Nanobody design against a bacterial peptidyl-prolyl cis-trans isomerase

The target is a bacterial peptidyl-prolyl cis-trans isomerase, an enzyme that speeds rotation about the peptide bond preceding proline. The binder is a nanobody, a single antibody variable domain.

Target sequence: MKKFLVFLSTLFFASASHAEVVKTPTGLKYDNTVVGTGAEATPGQKVTVHYTGWLDQEGNKGVKFDSSVDRGTPFVFPLGAGRVIKGWDEGVAGMKEGGKRTLYIPAELGYGARGAGGAIPPNADLIFDVELIKVG

Starting nanobody sequence: QVQLVESGGALVQPGGSLRLSCAASGFTVSNTYTRWYRQAPGKEREWVAGMGPGSDSTSYEDSVKGRFTISRDDARNTVYLQMNSLKPEDTAVYYCNVGILIQYWGQGTQVTVSS

Backbone model:
Amino acid sequence: MKKFLVFLSTLFFASASHAEVVKTPTGLKYDNTVVGTGAEATPGQKVTVHYTGWLDQEGNKGVKFDSSVDRGTPFVFPLGAGRVIKGWDEGVAGMKEGGKRTLYIPAELGYGARGAGGAIPPNADLIFDVELIKVG
Amino acid sequence: QVQLVESGGALVQPGGSLRLSCAASGFTVSNTYTRWYRQAPGKEREWVAGMGPGSDSTSYEDSVKGRFTISRDDARNTVYLQMNSLKPEDTAVYYCNVGILIQYWGQGTQVTVSS
């Protein structure tokens, strides 16, 4: 589809592409590519996700460095517990089961100046696609 | 529940060789990135070598390239660092590190290169 018209404002479905990138005060940006209908992920809960991560190349997905989808095993973590990078604790919160988000994570909310040797260089911005499979 | 146990550190003469081992439990080493870091006295911990989930995904810090080799034995769930042509500047505590989103560290093993 198109778009455009006239939109002036006028559209089916649920769609799409009217997703706007949300920018938070911490500098995290995210796009709800699919809005979930199930339980909401809140800090203090265990969450199960699939994800793929890339280096951010000028706003585009660059080198892929990690993927639970490629391994075939979902990733489980305690949300809001500091066990993952800050951009994930912030960016997964508020997702609902069945939802998908693209997270645009500045290095400060990722691995910072230290990086993650062999995989993520110093000061790298990151892009993740995250699908929330289950809360609890 | 994840544990990493390094071993193989020793005192060796310049030009010598050592093989470090990192035995892992509580996860499968082939499922994520595995790395070796080292820390000399008074210095920051520095990355030395890394290996991705695929067996051909290895990388090295410039000063060890050609002398050190990272490898993995999936059956023993163990990561290795073969260190050849050792120099006094390789003296450090060597640490095994795994993961990207959640990272785990071993306790370290001392390598001393001295005549």

Residues are numbered sequentially along each chain, so nanobody positions do not follow a standard antibody scheme. The site on the target is built from strand residues Y51, F65, D66, F75, F77 and F128, together with helical residues D70, R71, W88 and Y111. Loops add K64, R83, V84, I85, R114 and the stretch from A116 to A119.

All structures and outcomes here are computed, so they are a model's predictions of binding rather than measurements. Each mutant is compared with the reference, meaning the best design so far. The first reference is the starting nanobody, which the model cannot place on the target with confidence.

1. L101R, in the nanobody's CDR3, underperforms the reference in silico. The replacement exchanges a branched hydrocarbon for a long, positively charged side chain. Neither design has a dependable position on the target, so there are no contacts from which to explain the loss. Leucine stays.

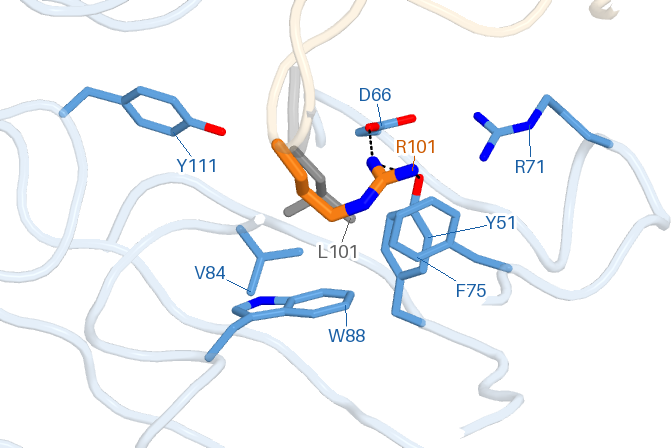
L101R is shown with the old side chain in gray, the new one in orange and target residues, including Y51, D66, F75 and W88, in blue. Throughout, dashed lines are the polar contacts of just the one model drawn; a bond that most other predictions lack is treated as absent in the text.

2. N31R, in CDR1, performs about the same as the reference in silico. A small neutral amide becomes a large cation, and the placement of the nanobody is uncertain with either one. The replacement is not carried forward.

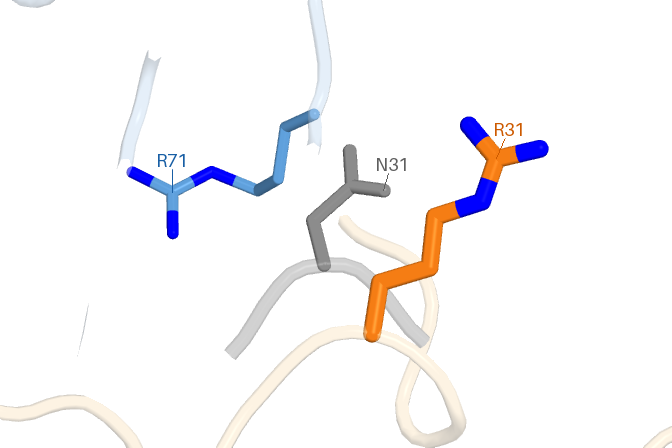
N31R is shown with target residue R71.

3. With L101Y, the mutant underperforms in silico. Tyrosine keeps much of leucine's nonpolar character at this CDR3 position, but adds a rigid ring and a hydroxyl. Size or shape could be the difficulty, although without a reliable complex that is only a guess. The starting design remains the reference.

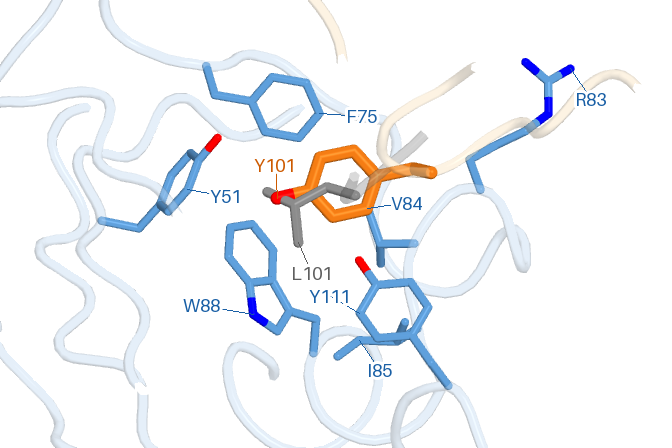
L101Y is shown with target residues including Y51, F75, W88 and Y111.

4. N31Y leaves performance in silico essentially unchanged. An aromatic ring at this CDR1 position does no more than arginine to settle the nanobody on the target, and there is still no interface to interpret. Asparagine is retained.

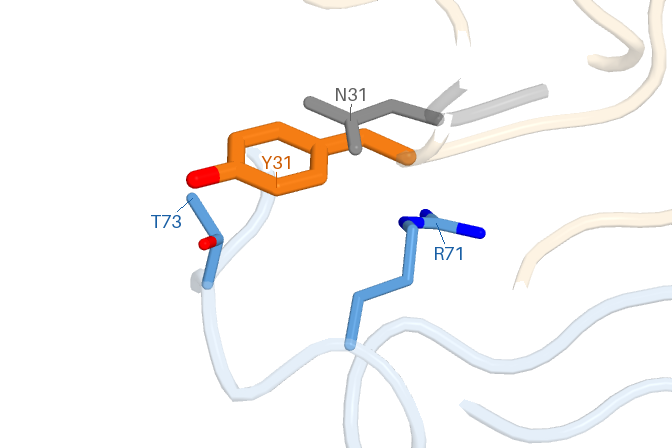
N31Y is shown with target residues R71 and T73.

5. The CDR3 replacement I100R underperforms the reference in silico. As with L101R next door, a hydrophobic side chain gives way to a charged one, which hints that this part of the loop is better left nonpolar. Contacts cannot confirm that, because the docking is unresolved both before and after. Isoleucine stays.

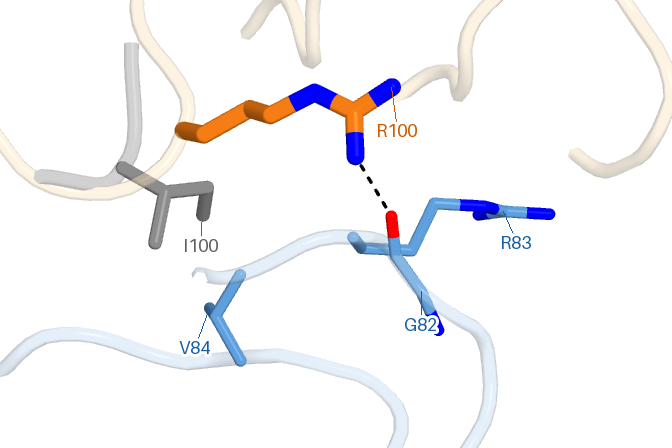
I100R is shown with target residues G82, R83 and V84, with the old binder laid onto the new pose.

6. Y33W, in CDR1, outperforms the reference in silico by a wide margin. The nanobody now takes up a well-defined position, in which W33 forms a hydrogen bond to the backbone of target F65 and lies against target G118 and A119. Glycine and alanine leave the loop's main chain accessible, offering a good surface for a broad, flat ring. The indole probably succeeds because it can cover that surface while donating a hydrogen bond from its ring nitrogen. This mutant becomes the reference.

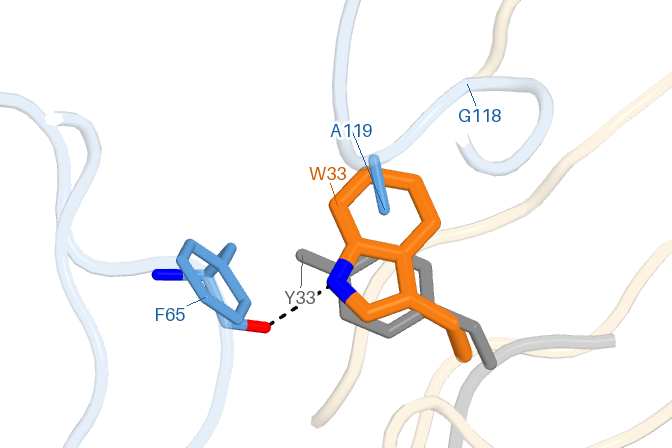
Y33W is shown with target residues F65, G118 and A119.

7. W33I+S59K+L101E, with one replacement in each CDR, underperforms severely in silico, and the defined binding mode disappears. In the reference, W33 bridges target F65 and the glycine-rich loop, S59 just grazes target G118, and L101 sits in a pocket formed by target Y51, F75, W88 and F128. Isoleucine cannot supply the indole's hydrogen bond, and glutamate would bring a charge among aromatic rings. Both are plausible causes, but their effects cannot be separated from each other or from that of the lysine. None of the three is kept.

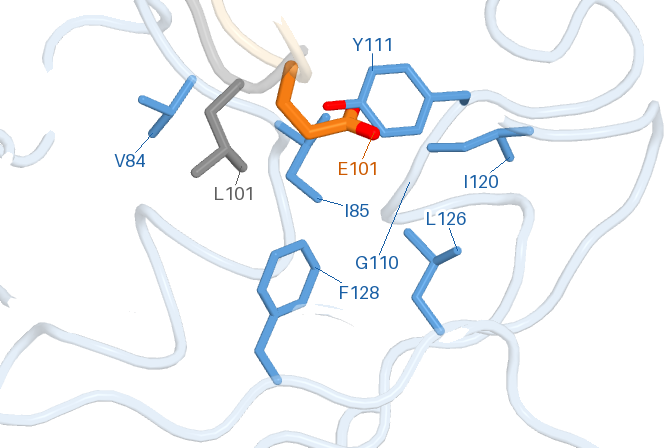
L101E is shown with target residues including V84, I85, Y111 and F128, with the mutant laid onto the earlier design's pose.

8. L101F greatly underperforms the reference in silico. Leucine fits among target Y51, F75, W88 and F128, whereas with phenylalanine the model no longer finds a convincing complex. An aromatic pocket might seem to invite another ring, but hydrophobicity alone is evidently not enough. The larger, flatter side chain is probably harder to accommodate with the rest of CDR3 as it stands. The Y33W design remains the reference.

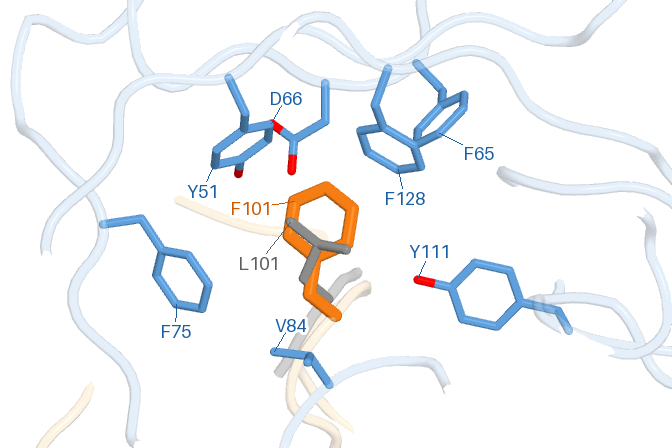
L101F is shown with target residues including Y51, F65, F75 and F128.

9. The mutant carrying T32Y, in CDR1, outperforms the reference in silico. Threonine makes no consistent contact with the target, while tyrosine reaches target R71 and rests against it. Aromatic rings pair well with arginine, either along its aliphatic stem or against its flat guanidinium group, so the gain likely comes from extending the interface beside W33. The reference now carries T32Y+Y33W.

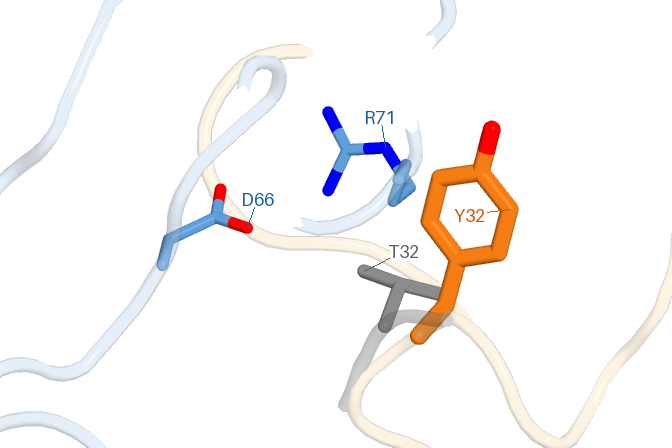
T32Y is shown with target residues D66 and R71.

10. R35T, at the end of CDR1, underperforms heavily in silico. The nanobody's arginine lies against target G117, and with threonine in its place the complex is no longer predicted reliably. A short, branched side chain presumably cannot reach the target loop. The loss is large for such a modest contact, so R35 may also support neighboring nanobody side chains, though the contacts do not show this. Arginine is retained.

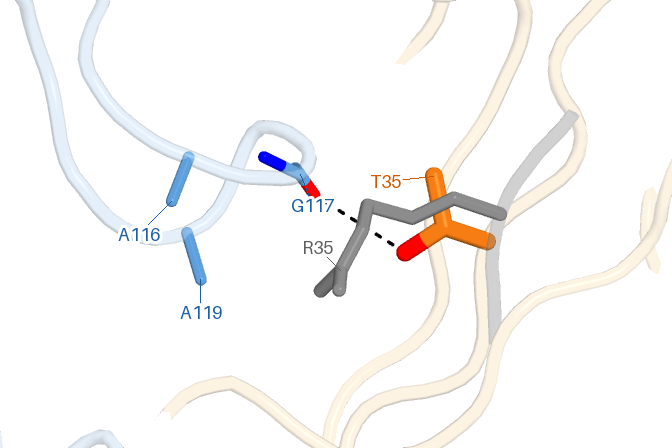
R35T is shown with target residues A116, G117 and A119.

11. Y32F underperforms the reference in silico. Both rings lie against target R71, so the contacts do not explain the difference. The only thing removed from CDR1 is a hydroxyl, which may make the ring a better partner for arginine or suit a partly solvated position. Tyrosine stays.

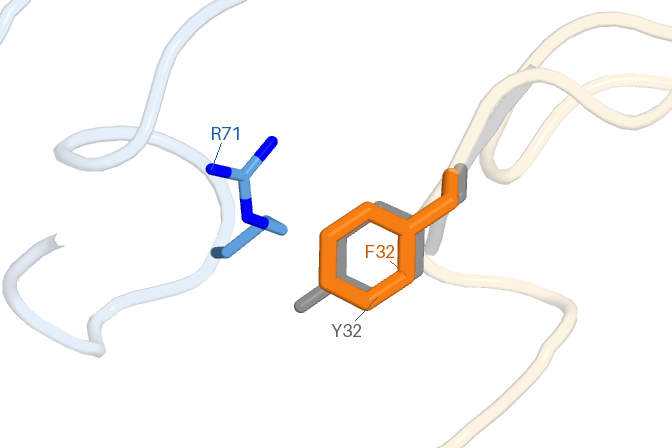
Y32F is shown with target residue R71.

12. Combining S59H+I100V+L101F, across CDR2 and CDR3, gives a mutant that underperforms in silico. H59 makes fuller contact with target G118 than serine does. V100 keeps isoleucine's contacts with target F65 and Y111, including the backbone hydrogen bond to Y111, but exchanges D66 for A119 and I120. F101 occupies the aromatic pocket this time, also reaching target V84 and I85 and making a backbone hydrogen bond to D66. Elsewhere, however, the nanobody's framework residue Y37 loses its hydrogen bond to the backbone of target G117. One reading is that the new side chains shift the nanobody enough to disturb its hold on that loop, although no single replacement can be blamed. Added local contacts need not improve the interface as a whole, and the reference is unchanged.

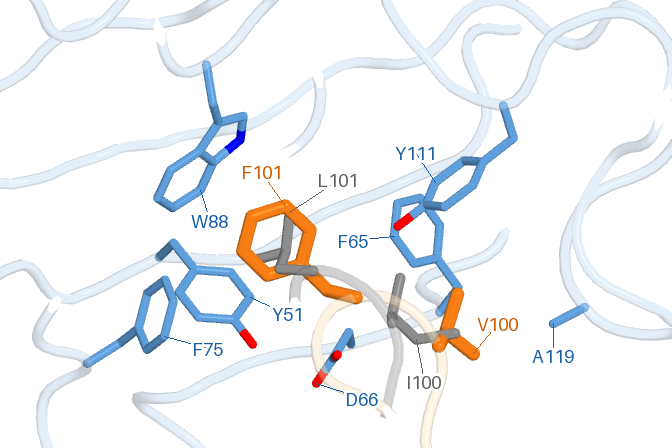
I100V and L101F are shown with target residues including Y51, F65, D66, W88 and Y111.

13. S30Y+N31E+G52K, spanning CDR1 and CDR2, outperforms the reference in silico. Position 30 has no persistent contact with the target as either serine or tyrosine. E31 lies against target R71, as asparagine does, and K52 brushes target K64, where glycine has no regular partner. A negative charge beside R71 is an appealing explanation, but no salt bridge is evident, and the earlier neutral results at position 31 come from designs without a settled interface. The contacts change too little to assign the gain to any one replacement. All three pass into the new reference.

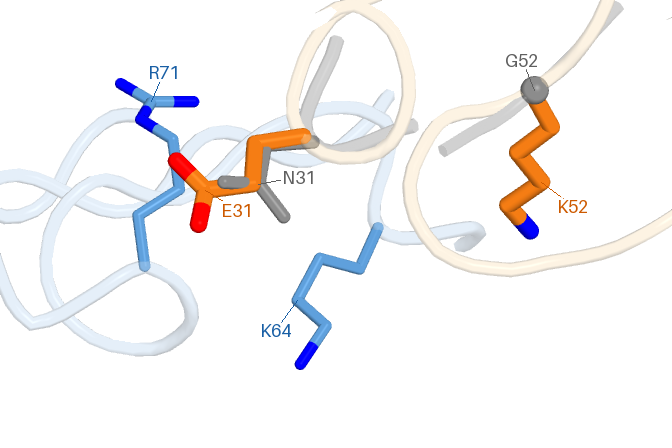
N31E and G52K are shown with target residues K64 and R71.

14. With R35K+S59T+L101E, again touching all three CDRs, the mutant underperforms by a large margin in silico. Its position on the target becomes uncertain. Lysine keeps the charge of R35 but lacks the flat guanidinium group, which may matter beside target G117, while threonine alters a residue that only skims target G118. Glutamate would have to shed water to enter leucine's aromatic pocket, probably at considerable cost. Positions 35 and 101 are each sensitive to single replacements, so either or both could be responsible. The set is discarded.

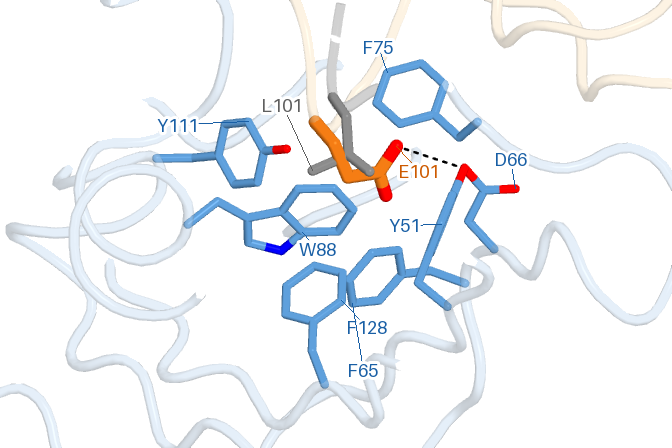
L101E is shown with target residues including Y51, F75, W88 and F128.

15. W33Y, which restores the starting residue in CDR1, underperforms sharply in silico. Tyrosine still touches target A119, but the contact with G118 and the hydrogen bond to the F65 backbone are both gone. Its smaller ring and differently placed donor apparently cannot do both of the indole's jobs. The replacements gained since mutant 6 do not make up for this, and tryptophan stays.

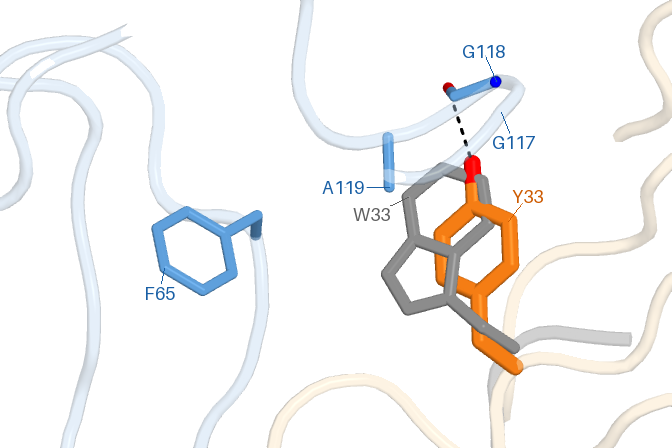
W33Y is shown with target residues F65, G117, G118 and A119.

16. L101I is roughly level with the reference in silico. Isoleucine keeps this CDR3 position in contact with target Y51, F75, W88 and F128, and adds V84 without a clear benefit. Set beside the results for arginine, tyrosine and phenylalanine, this suggests that the pocket prefers an aliphatic group of leucine's size and is tolerant about where it branches. The reference keeps leucine.

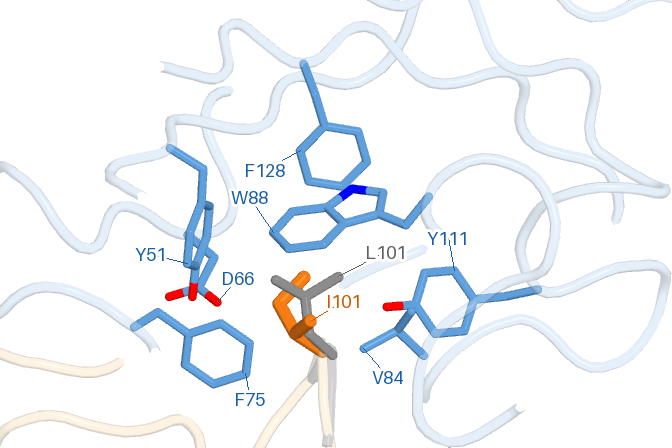
L101I is shown with target residues including Y51, F75, V84, W88 and F128.

17. The CDR2 replacement G54L outperforms the reference in silico. Glycine has no lasting contact with the target, whereas leucine reaches the helical residue D70. Leucine cannot pair with that aspartate's charge, so the benefit probably comes from added surface contact next to target R71, where CDR1 already sits. Replacing glycine may also make CDR2 less flexible. G54L is carried forward.

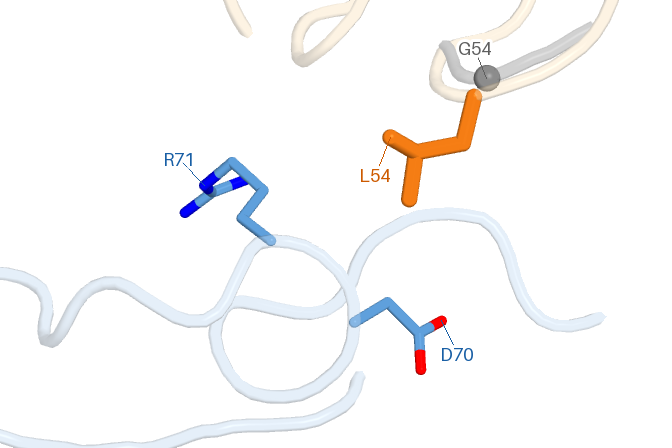
G54L is shown with target residues D70 and R71.

The best design overall is mutant 17, which differs from the start by S30Y+N31E+T32Y+Y33W+G52K+G54L. It far outperforms the starting nanobody in silico, and its interface is predicted with confidence.

Final nanobody sequence: QVQLVESGGALVQPGGSLRLSCAASGFTVYEYWTRWYRQAPGKEREWVAGMKPLSDSTSYEDSVKGRFTISRDDARNTVYLQMNSLKPEDTAVYYCNVGILIQYWGQGTQVTVSS

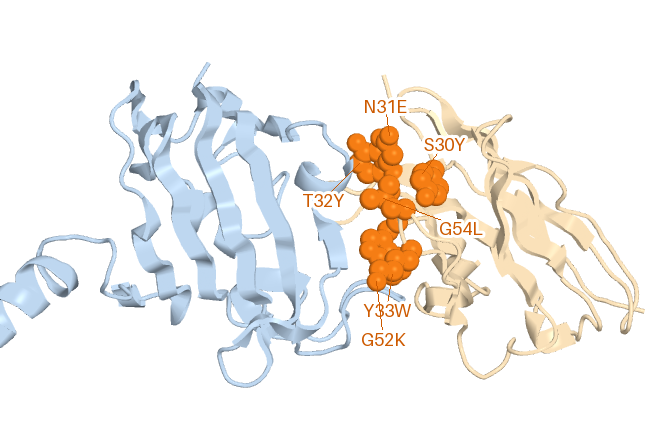
The whole final complex is shown with the target in pale blue, the nanobody in pale orange and the side chains that differ from the start as orange spheres.

The predictions favor a binder that presents medium-sized aliphatic side chains to the target's aromatic pocket. In CDR3, L101 sits among target Y51, F75, W88 and F128, and isoleucine serves about equally well there. Beside it, the nanobody's I100 contacts target F65 and Y111 and makes a backbone hydrogen bond to Y111, while its I102 leans on target F75.

The predicted interface depends just as clearly on the target's glycine-rich loop. Tryptophan at nanobody position 33 covers target G118 and A119 and hydrogen-bonds to the F65 backbone, and arginine is favored at position 35, against target G117. The framework contributes here too, with Y37 hydrogen-bonding to the target's G117 backbone and W47 lying over G117 and G118. Further gains come at target D70 and R71, where the predictions prefer leucine at nanobody position 54 and tyrosine, with its hydroxyl, at position 32. The nanobody's Y30, E31 and K52 are supported only as a group.

The same predictions argue against charged residues at nanobody positions 100 and 101, an aromatic ring at 101, a smaller side chain at 33 and a short one at 35. They favor keeping the fit to both pocket and loop intact, then extending the interface from nearby positions that do not yet reach the target.